Student: A phenylalanine on one of the target's helices sits amid the site, with acidic residues nearby. The target is a bacterial Immunity MXAN-0049 protein domain-containing protein, and the binder is an 89-residue helical minibinder.

Target: MISTPGVYIPLGSDGYELCHPVDPADFERIDVLINGTTRQANWKPIQMQMIREDEGKKLLPSDSPWLGSNALIFRSSVLDVLGALLQQYGEVLPLSCPGVDLWIYNPTNVIDALDESSSSVLRFDNGRIMMIERYAFRPNIIAENEIFKIPSLRVSPTFVSHRFVERWKKSGLTGLEFKKVWTAQKF

Starting binder: MSNDAKQALKLLRKFVEESGNKKLLKLVEKIEEQVEIIDKGGLGEEEVEEHKNIIRQFLYEIYRIATFMPPKLANIIQMVRVLFDELRD

Co-folded model of the target and the binder:
Amino acid sequence: MISTPGVYIPLGSDGYELCHPVDPADFERIDVLINGTTRQANWKPIQMQMIREDEGKKLLPSDSPWLGSNALIFRSSVLDVLGALLQQYGEVLPLSCPGVDLWIYNPTNVIDALDESSSSVLRFDNGRIMMIERYAFRPNIIAENEIFKIPSLRVSPTFVSHRFVERWKKSGLTGLEFKKVWTAQKF
Amino acid sequence: MSNDAKQALKLLRKFVEESGNKKLLKLVEKIEEQVEIIDKGGLGEEEVEEHKNIIRQFLYEIYRIATFMPPKLANIIQMVRVLFDELRD
């Protein structure tokens, strides 16, 4: 049996700093903007704030301050190591945050990789997917893609390959962990 | 409120109940109160949007709390994002 490594979703590391929009309405706007459609030509940086404490407990500095799996945020340290790879699969767009150079990642590699019939999905009454409880993917569609989104969800997680996870770990960058959501089987 | 938004809210409540977190449940109840106000009708478009903004603030609070809780709250976070999306419609 040759095990294909699988598909992962990034998560914020416990105990590390977060990055949220200053205006709560911009949570929705980010979800609309960071959707795989190219934004670079008309992009205006969104005002962000760092969150460095949780109930008085100091949070560690992060190379990827956490907002959500759909919209990764990077410090320059990430771009120095992975920038070429990130730009292969999407756009790196500037944010506005006092005293910190931050960038939000818009993956533009949107591929129809979900195997709906093999996935466990919850649907609205009209048949649209509300959430996916258990992912299954089409390995021939994923191929060698390291970063992708799926059109099956209006707000798609940033899916990454095992190879991406290994690149991240080897780099020594902080702030992200990875949850394996599917393992390909060659049989 | 749209039928889809109400379906999503039911699922969010279910996950919050399963978490056992009383603070999150109280926030869900406040959202449900706002939905009831909107559903009674008699509000202009601007007034409906004001109540939706109150819902967004409660969703943000849920999101903030769930982000700091280990490890099972991913479903809650996902439903918060689904609800943000449904509020636009």

Tutor: That residue is Phe27. Every structure and outcome here is a computed prediction, not a measurement.

Student: Does M79L compromise recognition of the target?

Tutor: No, predicted recognition is about the same. Met79 on binder helix 4 rests against target Met130, and leucine keeps that hydrophobic contact while reaching Met131. The start remains our working design.

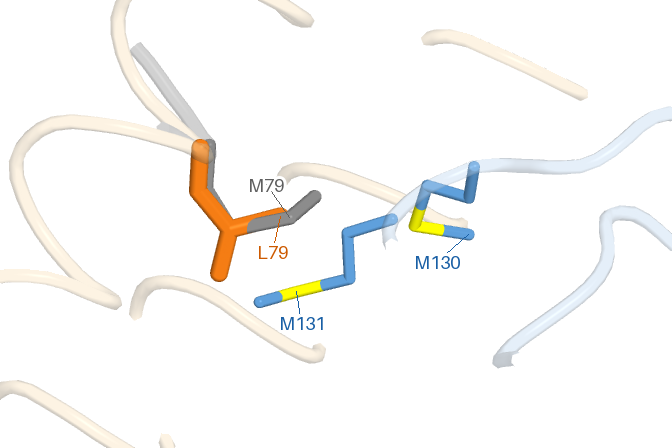
M79L beside target Met130 and Met131, with the old side chain gray, the new one orange and target residues blue. Here and below, any dashes link polar atoms that lie close in one sampled model; the discussion ignores those that don't recur across predictions.

Student: Tell me if Q78W with L87N compromises binding.

Tutor: Yes, predicted binding suffers. On helix 4, Gln78 meets target Met131, whereas tryptophan lies against Phe27, Leu67, Asn70 and Val155. The binder shifts, losing salt bridges to target Glu28 and Asp31. Bulk may be responsible, but L87N could contribute despite making no steady contact.

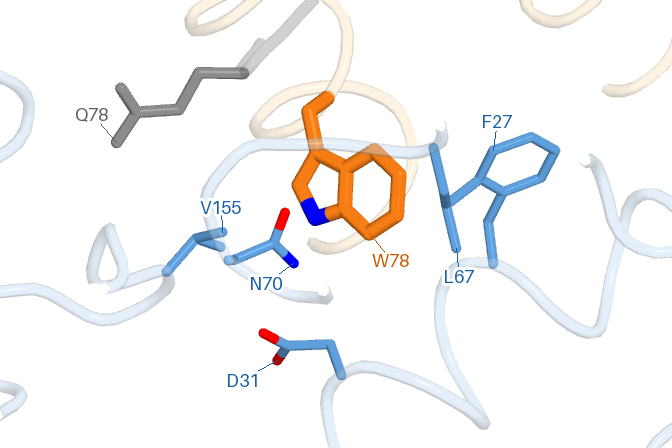
Q78W near target Phe27, Asp31, Leu67, Asn70 and Val155, with the old binder overlaid on the new pose.

Student: What happens to binding in the N75V variant?

Tutor: It is predicted to stay put. Asparagine and valine both merely graze target Met131 from helix 4.

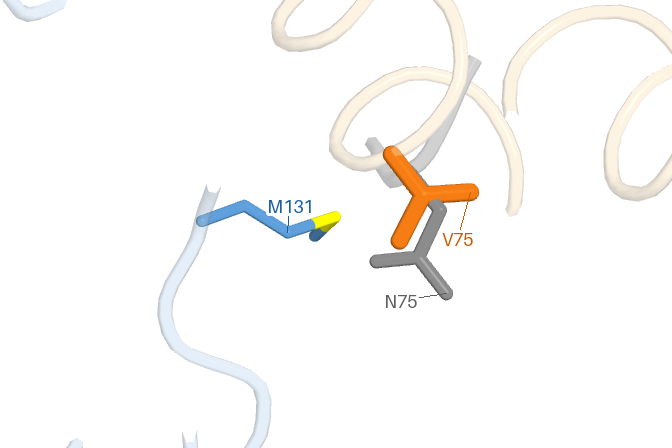
N75V beside target Met131.

Student: True or false: E86H with L87R would outperform the working design.

Tutor: False, it is expected to underperform. Glu86 on helix 4 leans on target Phe124 and pairs with Arg128, and histidine does neither. Binder Arg87 only brushes target Val32, and the pose moves. The lost charge pair is a plausible cause, though neither swap is isolated.

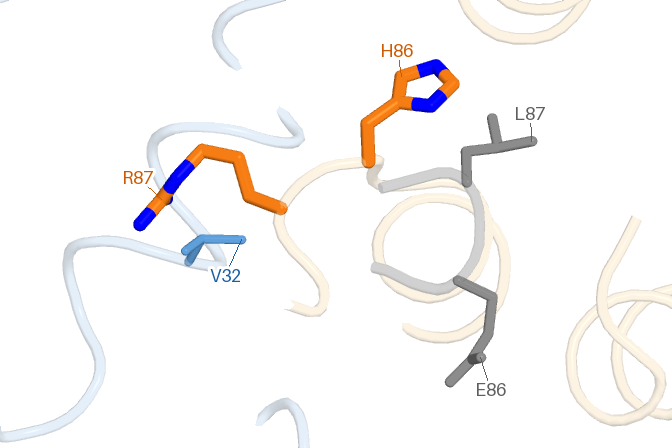
E86H and L87R with target Val32, the old binder overlaid on the new pose.

Student: Does D4N with Y63H compromise recognition?

Tutor: No, predicted recognition improves, and both swaps enter the working design. On helix 1, Asn4 stays against target Phe124 but gives up aspartate's bonds to Asn126 and Arg128. On helix 3, His63 keeps target Phe27 but loses tyrosine's contacts with His20 and the Leu67 backbone. Meanwhile, binder Asn3 gains a hydrogen bond to target Asp125. These mixed changes don't clearly explain the gain.

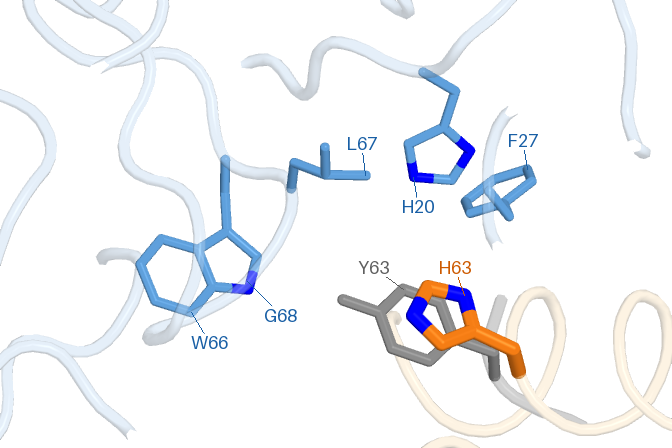
Y63H among target His20, Phe27, Trp66 and Leu67.

Student: Tell me if N3Y with D85R compromises binding.

Tutor: Yes, modelled binding weakens. Tyr3 on helix 1 preserves the hydrogen bond to target Asp125. On helix 4, however, Asp85's salt bridge with target Arg154 gives way to neighboring positive charges. Repulsion seems the likelier cause, although the swaps come together.

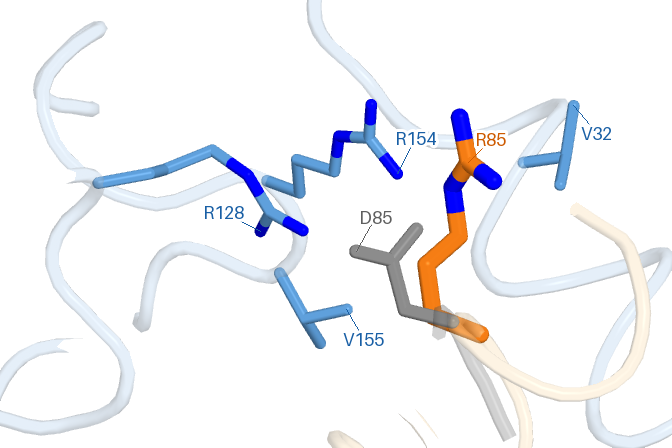
D85R near target Val32, Arg128, Arg154 and Val155.

Student: What happens to binding with N3H?

Tutor: It is expected to hold steady. Histidine keeps asparagine's hydrogen bond to target Asp125 and adds packing there, without evident benefit.

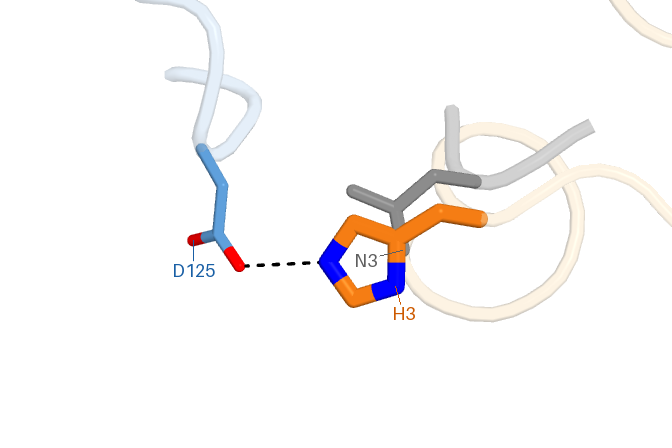
N3H beside target Asp125.

Student: True or false: N4V with F68L would outperform the working design.

Tutor: False, it is predicted to do far worse. Phe68 on helix 3 spans target Leu18, Ile51 and Asp54, while leucine reaches only Leu18. Binder Val4 keeps target Phe124 and adds Asn126, but helix 1 loses its Leu122 contact and the bond from Asn3 to target Asp125. The aromatic ring may fill space that leucine cannot, though either swap could be costly.

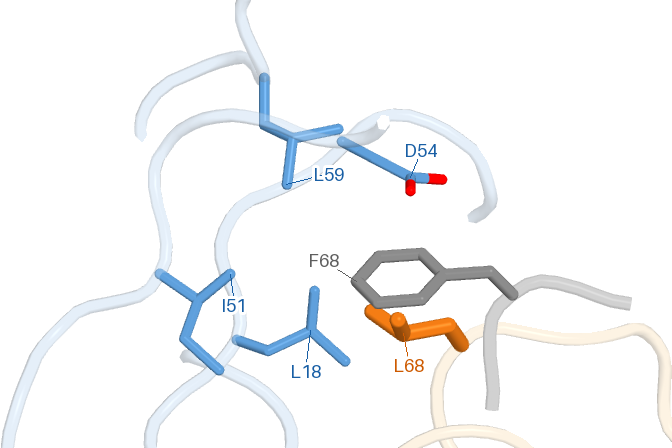
F68L among target Leu18, Ile51, Asp54 and Leu59.

Student: Does N3E compromise recognition?

Tutor: No, computed recognition is essentially unaffected. Glutamate loses the hydrogen bond to target Asp125, as might happen between acids, while binder Tyr60 gains one to target His20. The bond at position 3 looks dispensable.

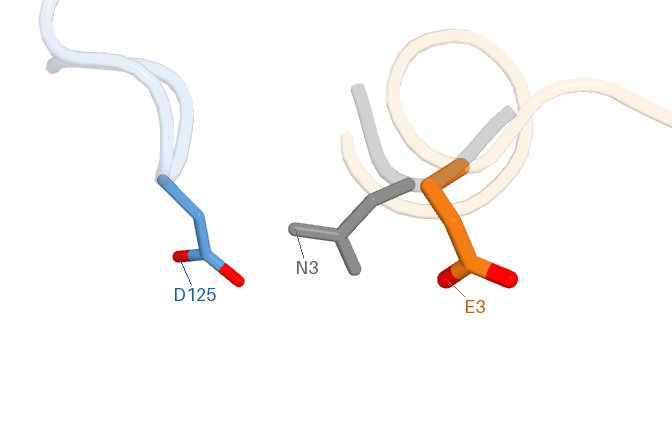
N3E with target Asp125.

Student: Tell me if N75L with D85Q compromises binding.

Tutor: No, predicted binding is intact. Binder Leu75 only skims target Met131, where asparagine sits more snugly in this working design. Binder Gln85 trades the salt bridge with target Arg154 for contact with Val155. Removing this charge therefore seems easier to tolerate than reversing it.

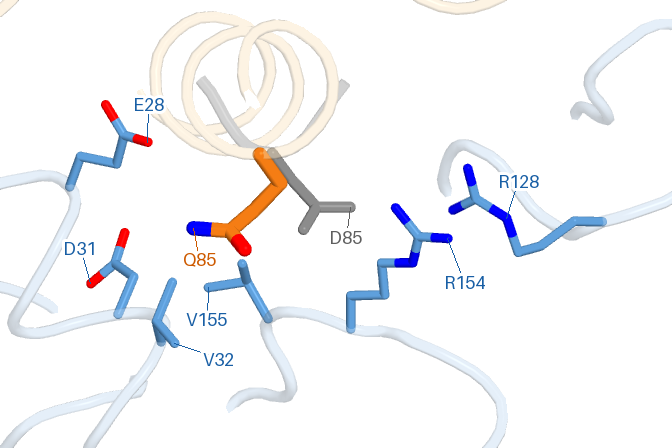
D85Q near target Val32, Arg128, Arg154 and Val155.

Student: What happens to binding in the M69K variant?

Tutor: It is predicted to go up, and the swap is kept. Met69, in the binder loop before helix 4, has no steady partner, whereas lysine lightly touches target Asp14. Attraction between opposite charges may help. Binder His63 also gains a hydrogen bond to the target's Leu67 backbone.

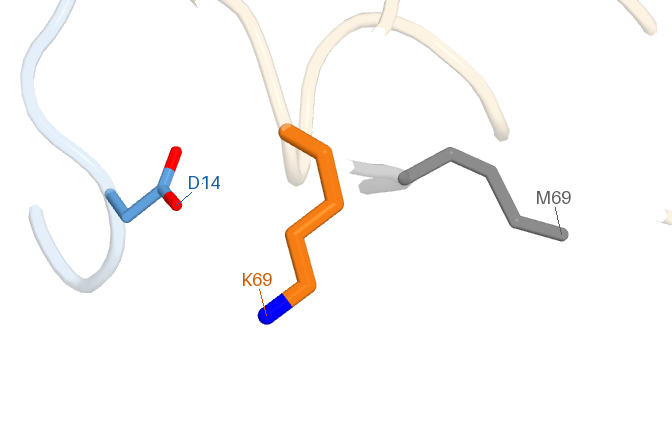
M69K beside target Asp14.

Student: True or false: P70S would outperform the working design.

Tutor: False, it is expected to fall behind. Pro70 begins helix 4 and nestles against target Gly12, Asp14 and Trp66, while serine hardly reaches Asp14. Proline's rigid ring probably supplies both shape and packing surface.

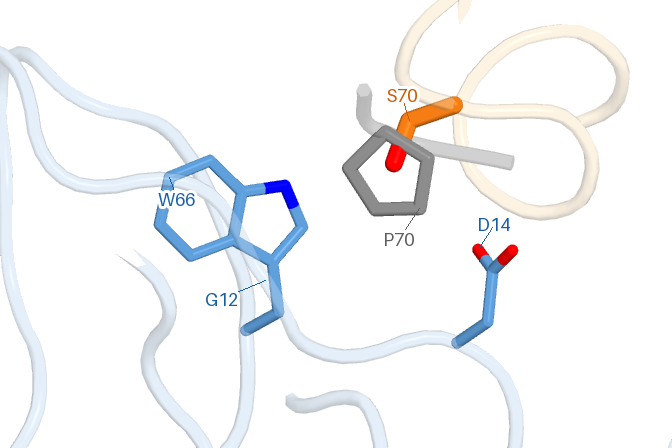
P70S near target Gly12, Asp14 and Trp66.

Student: Does R88L compromise recognition?

Tutor: No, modelled recognition changes little. Arg88, at the end of helix 4, pairs with target Glu28 and lies against Val32. Leucine only grazes them, so that salt bridge appears optional.

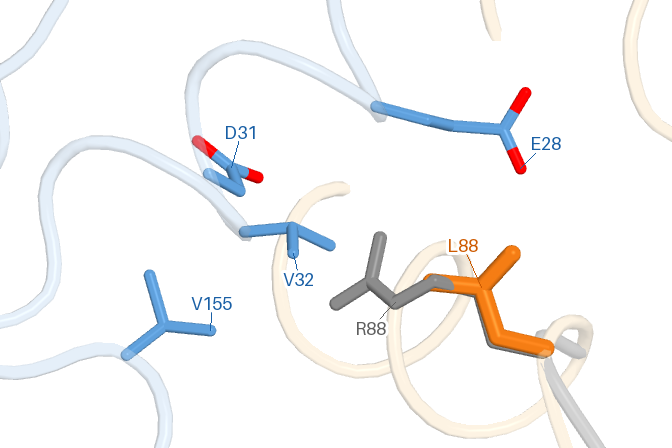
R88L near target Glu28, Asp31, Val32 and Val155.

Student: Tell me if Y60A compromises binding.

Tutor: It doesn't; predicted binding strengthens, and the swap joins the working design. Tyr60 on helix 3 makes only glancing contacts in this background, while alanine settles against target Pro24 and Phe27. Along that helix, Arg64 gains contact with target Phe27, Thr67 with target Leu67, and Phe68 with target His20, although some contacts elsewhere disappear. The smaller side chain may let the helix seat more closely.

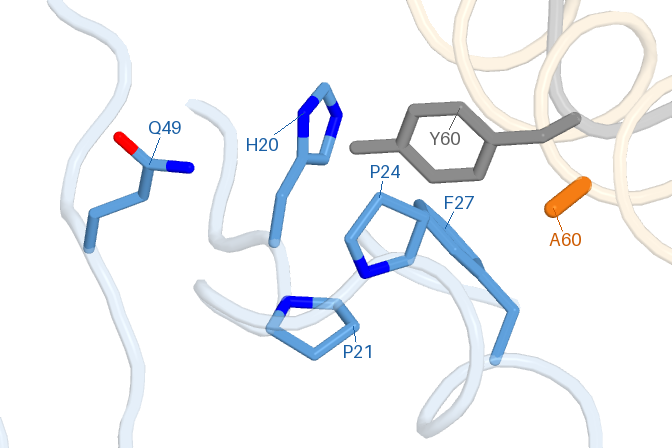
Y60A among target His20, Pro21, Pro24, Phe27 and Gln49.

Student: What happens to binding with N75V in this background?

Tutor: The prediction is again a tie. Valine, like asparagine, stays at the fringe of target Met131.

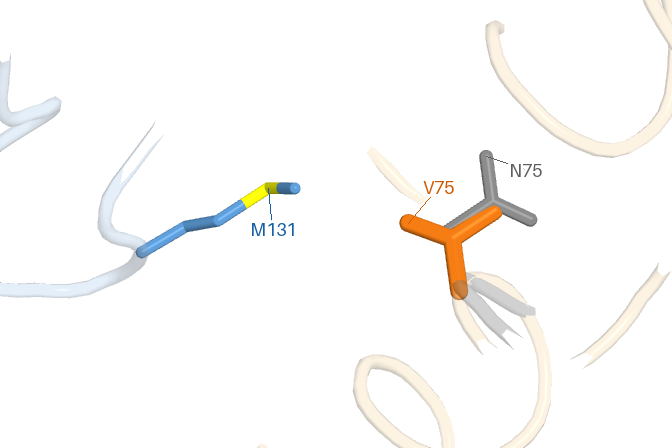
N75V next to target Met131.

Student: True or false: N75W would outperform the working design.

Tutor: False, the two are predicted to tie. Tryptophan makes fuller contact with target Met131, while binder Pro70 loses touch with target Ser13. The larger surface brings no clear advantage.

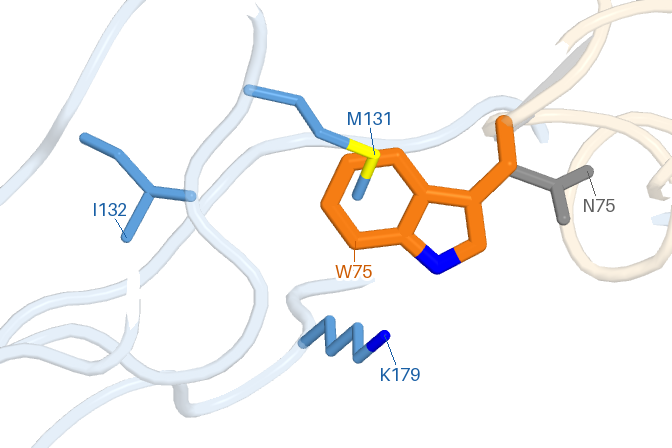
N75W near target Met131, Ile132 and Lys179.

Student: Does K69E compromise recognition?

Tutor: No, predicted recognition is about equal, so lysine stays. Glutamate brushes target Asp14 just as lysine does. That undercuts charge attraction as the explanation for M69K. Perhaps this loop simply suits a polar residue better than methionine, but the contacts don't settle it.

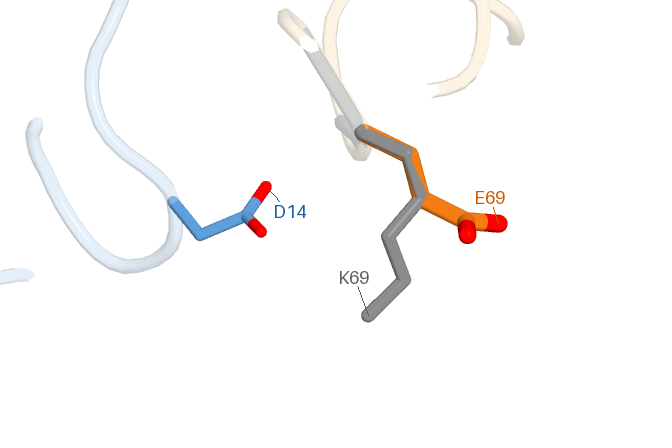
K69E beside target Asp14.

Student: Which design comes out best overall?

Tutor: The one carrying D4N, Y60A, Y63H and M69K. It is predicted to be far better than the start, with a confidently modelled interface.

Final binder: MSNNAKQALKLLRKFVEESGNKKLLKLVEKIEEQVEIIDKGGLGEEEVEEHKNIIRQFLAEIHRIATFKPPKLANIIQMVRVLFDELRD

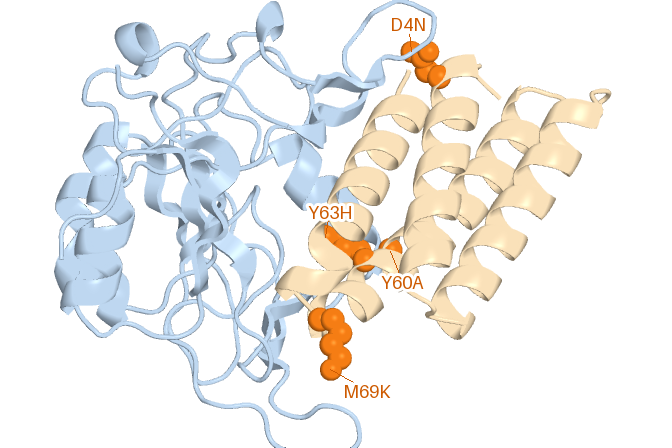
The final complex, with the target pale blue, the binder pale orange and side chains that differ from the start as orange spheres.

Student: What does this target want from a binder?

Tutor: The predictions favor a close fit around target Phe27, with a small alanine at binder position 60 and His63, Arg64 and Phe84 alongside. His63 is supported only together with Asn4. They also favor Pro70 against target Trp66, a polar residue of either charge at 69, and probably an aromatic ring at 68 over target Leu18 and Ile51. Hydrophobic binder residues at 11, 15 and 79 cover target Met130 and Met131, while acids at 85 and 86 face target Arg154 and Arg128, although glutamine seems acceptable at 85.

Binder positions 3, 75 and 88 tolerate change. The predictions argue against serine at 70 and, less certainly because these swaps come paired with others, against tryptophan at 78, arginine at 85, histidine at 86 and leucine at 68.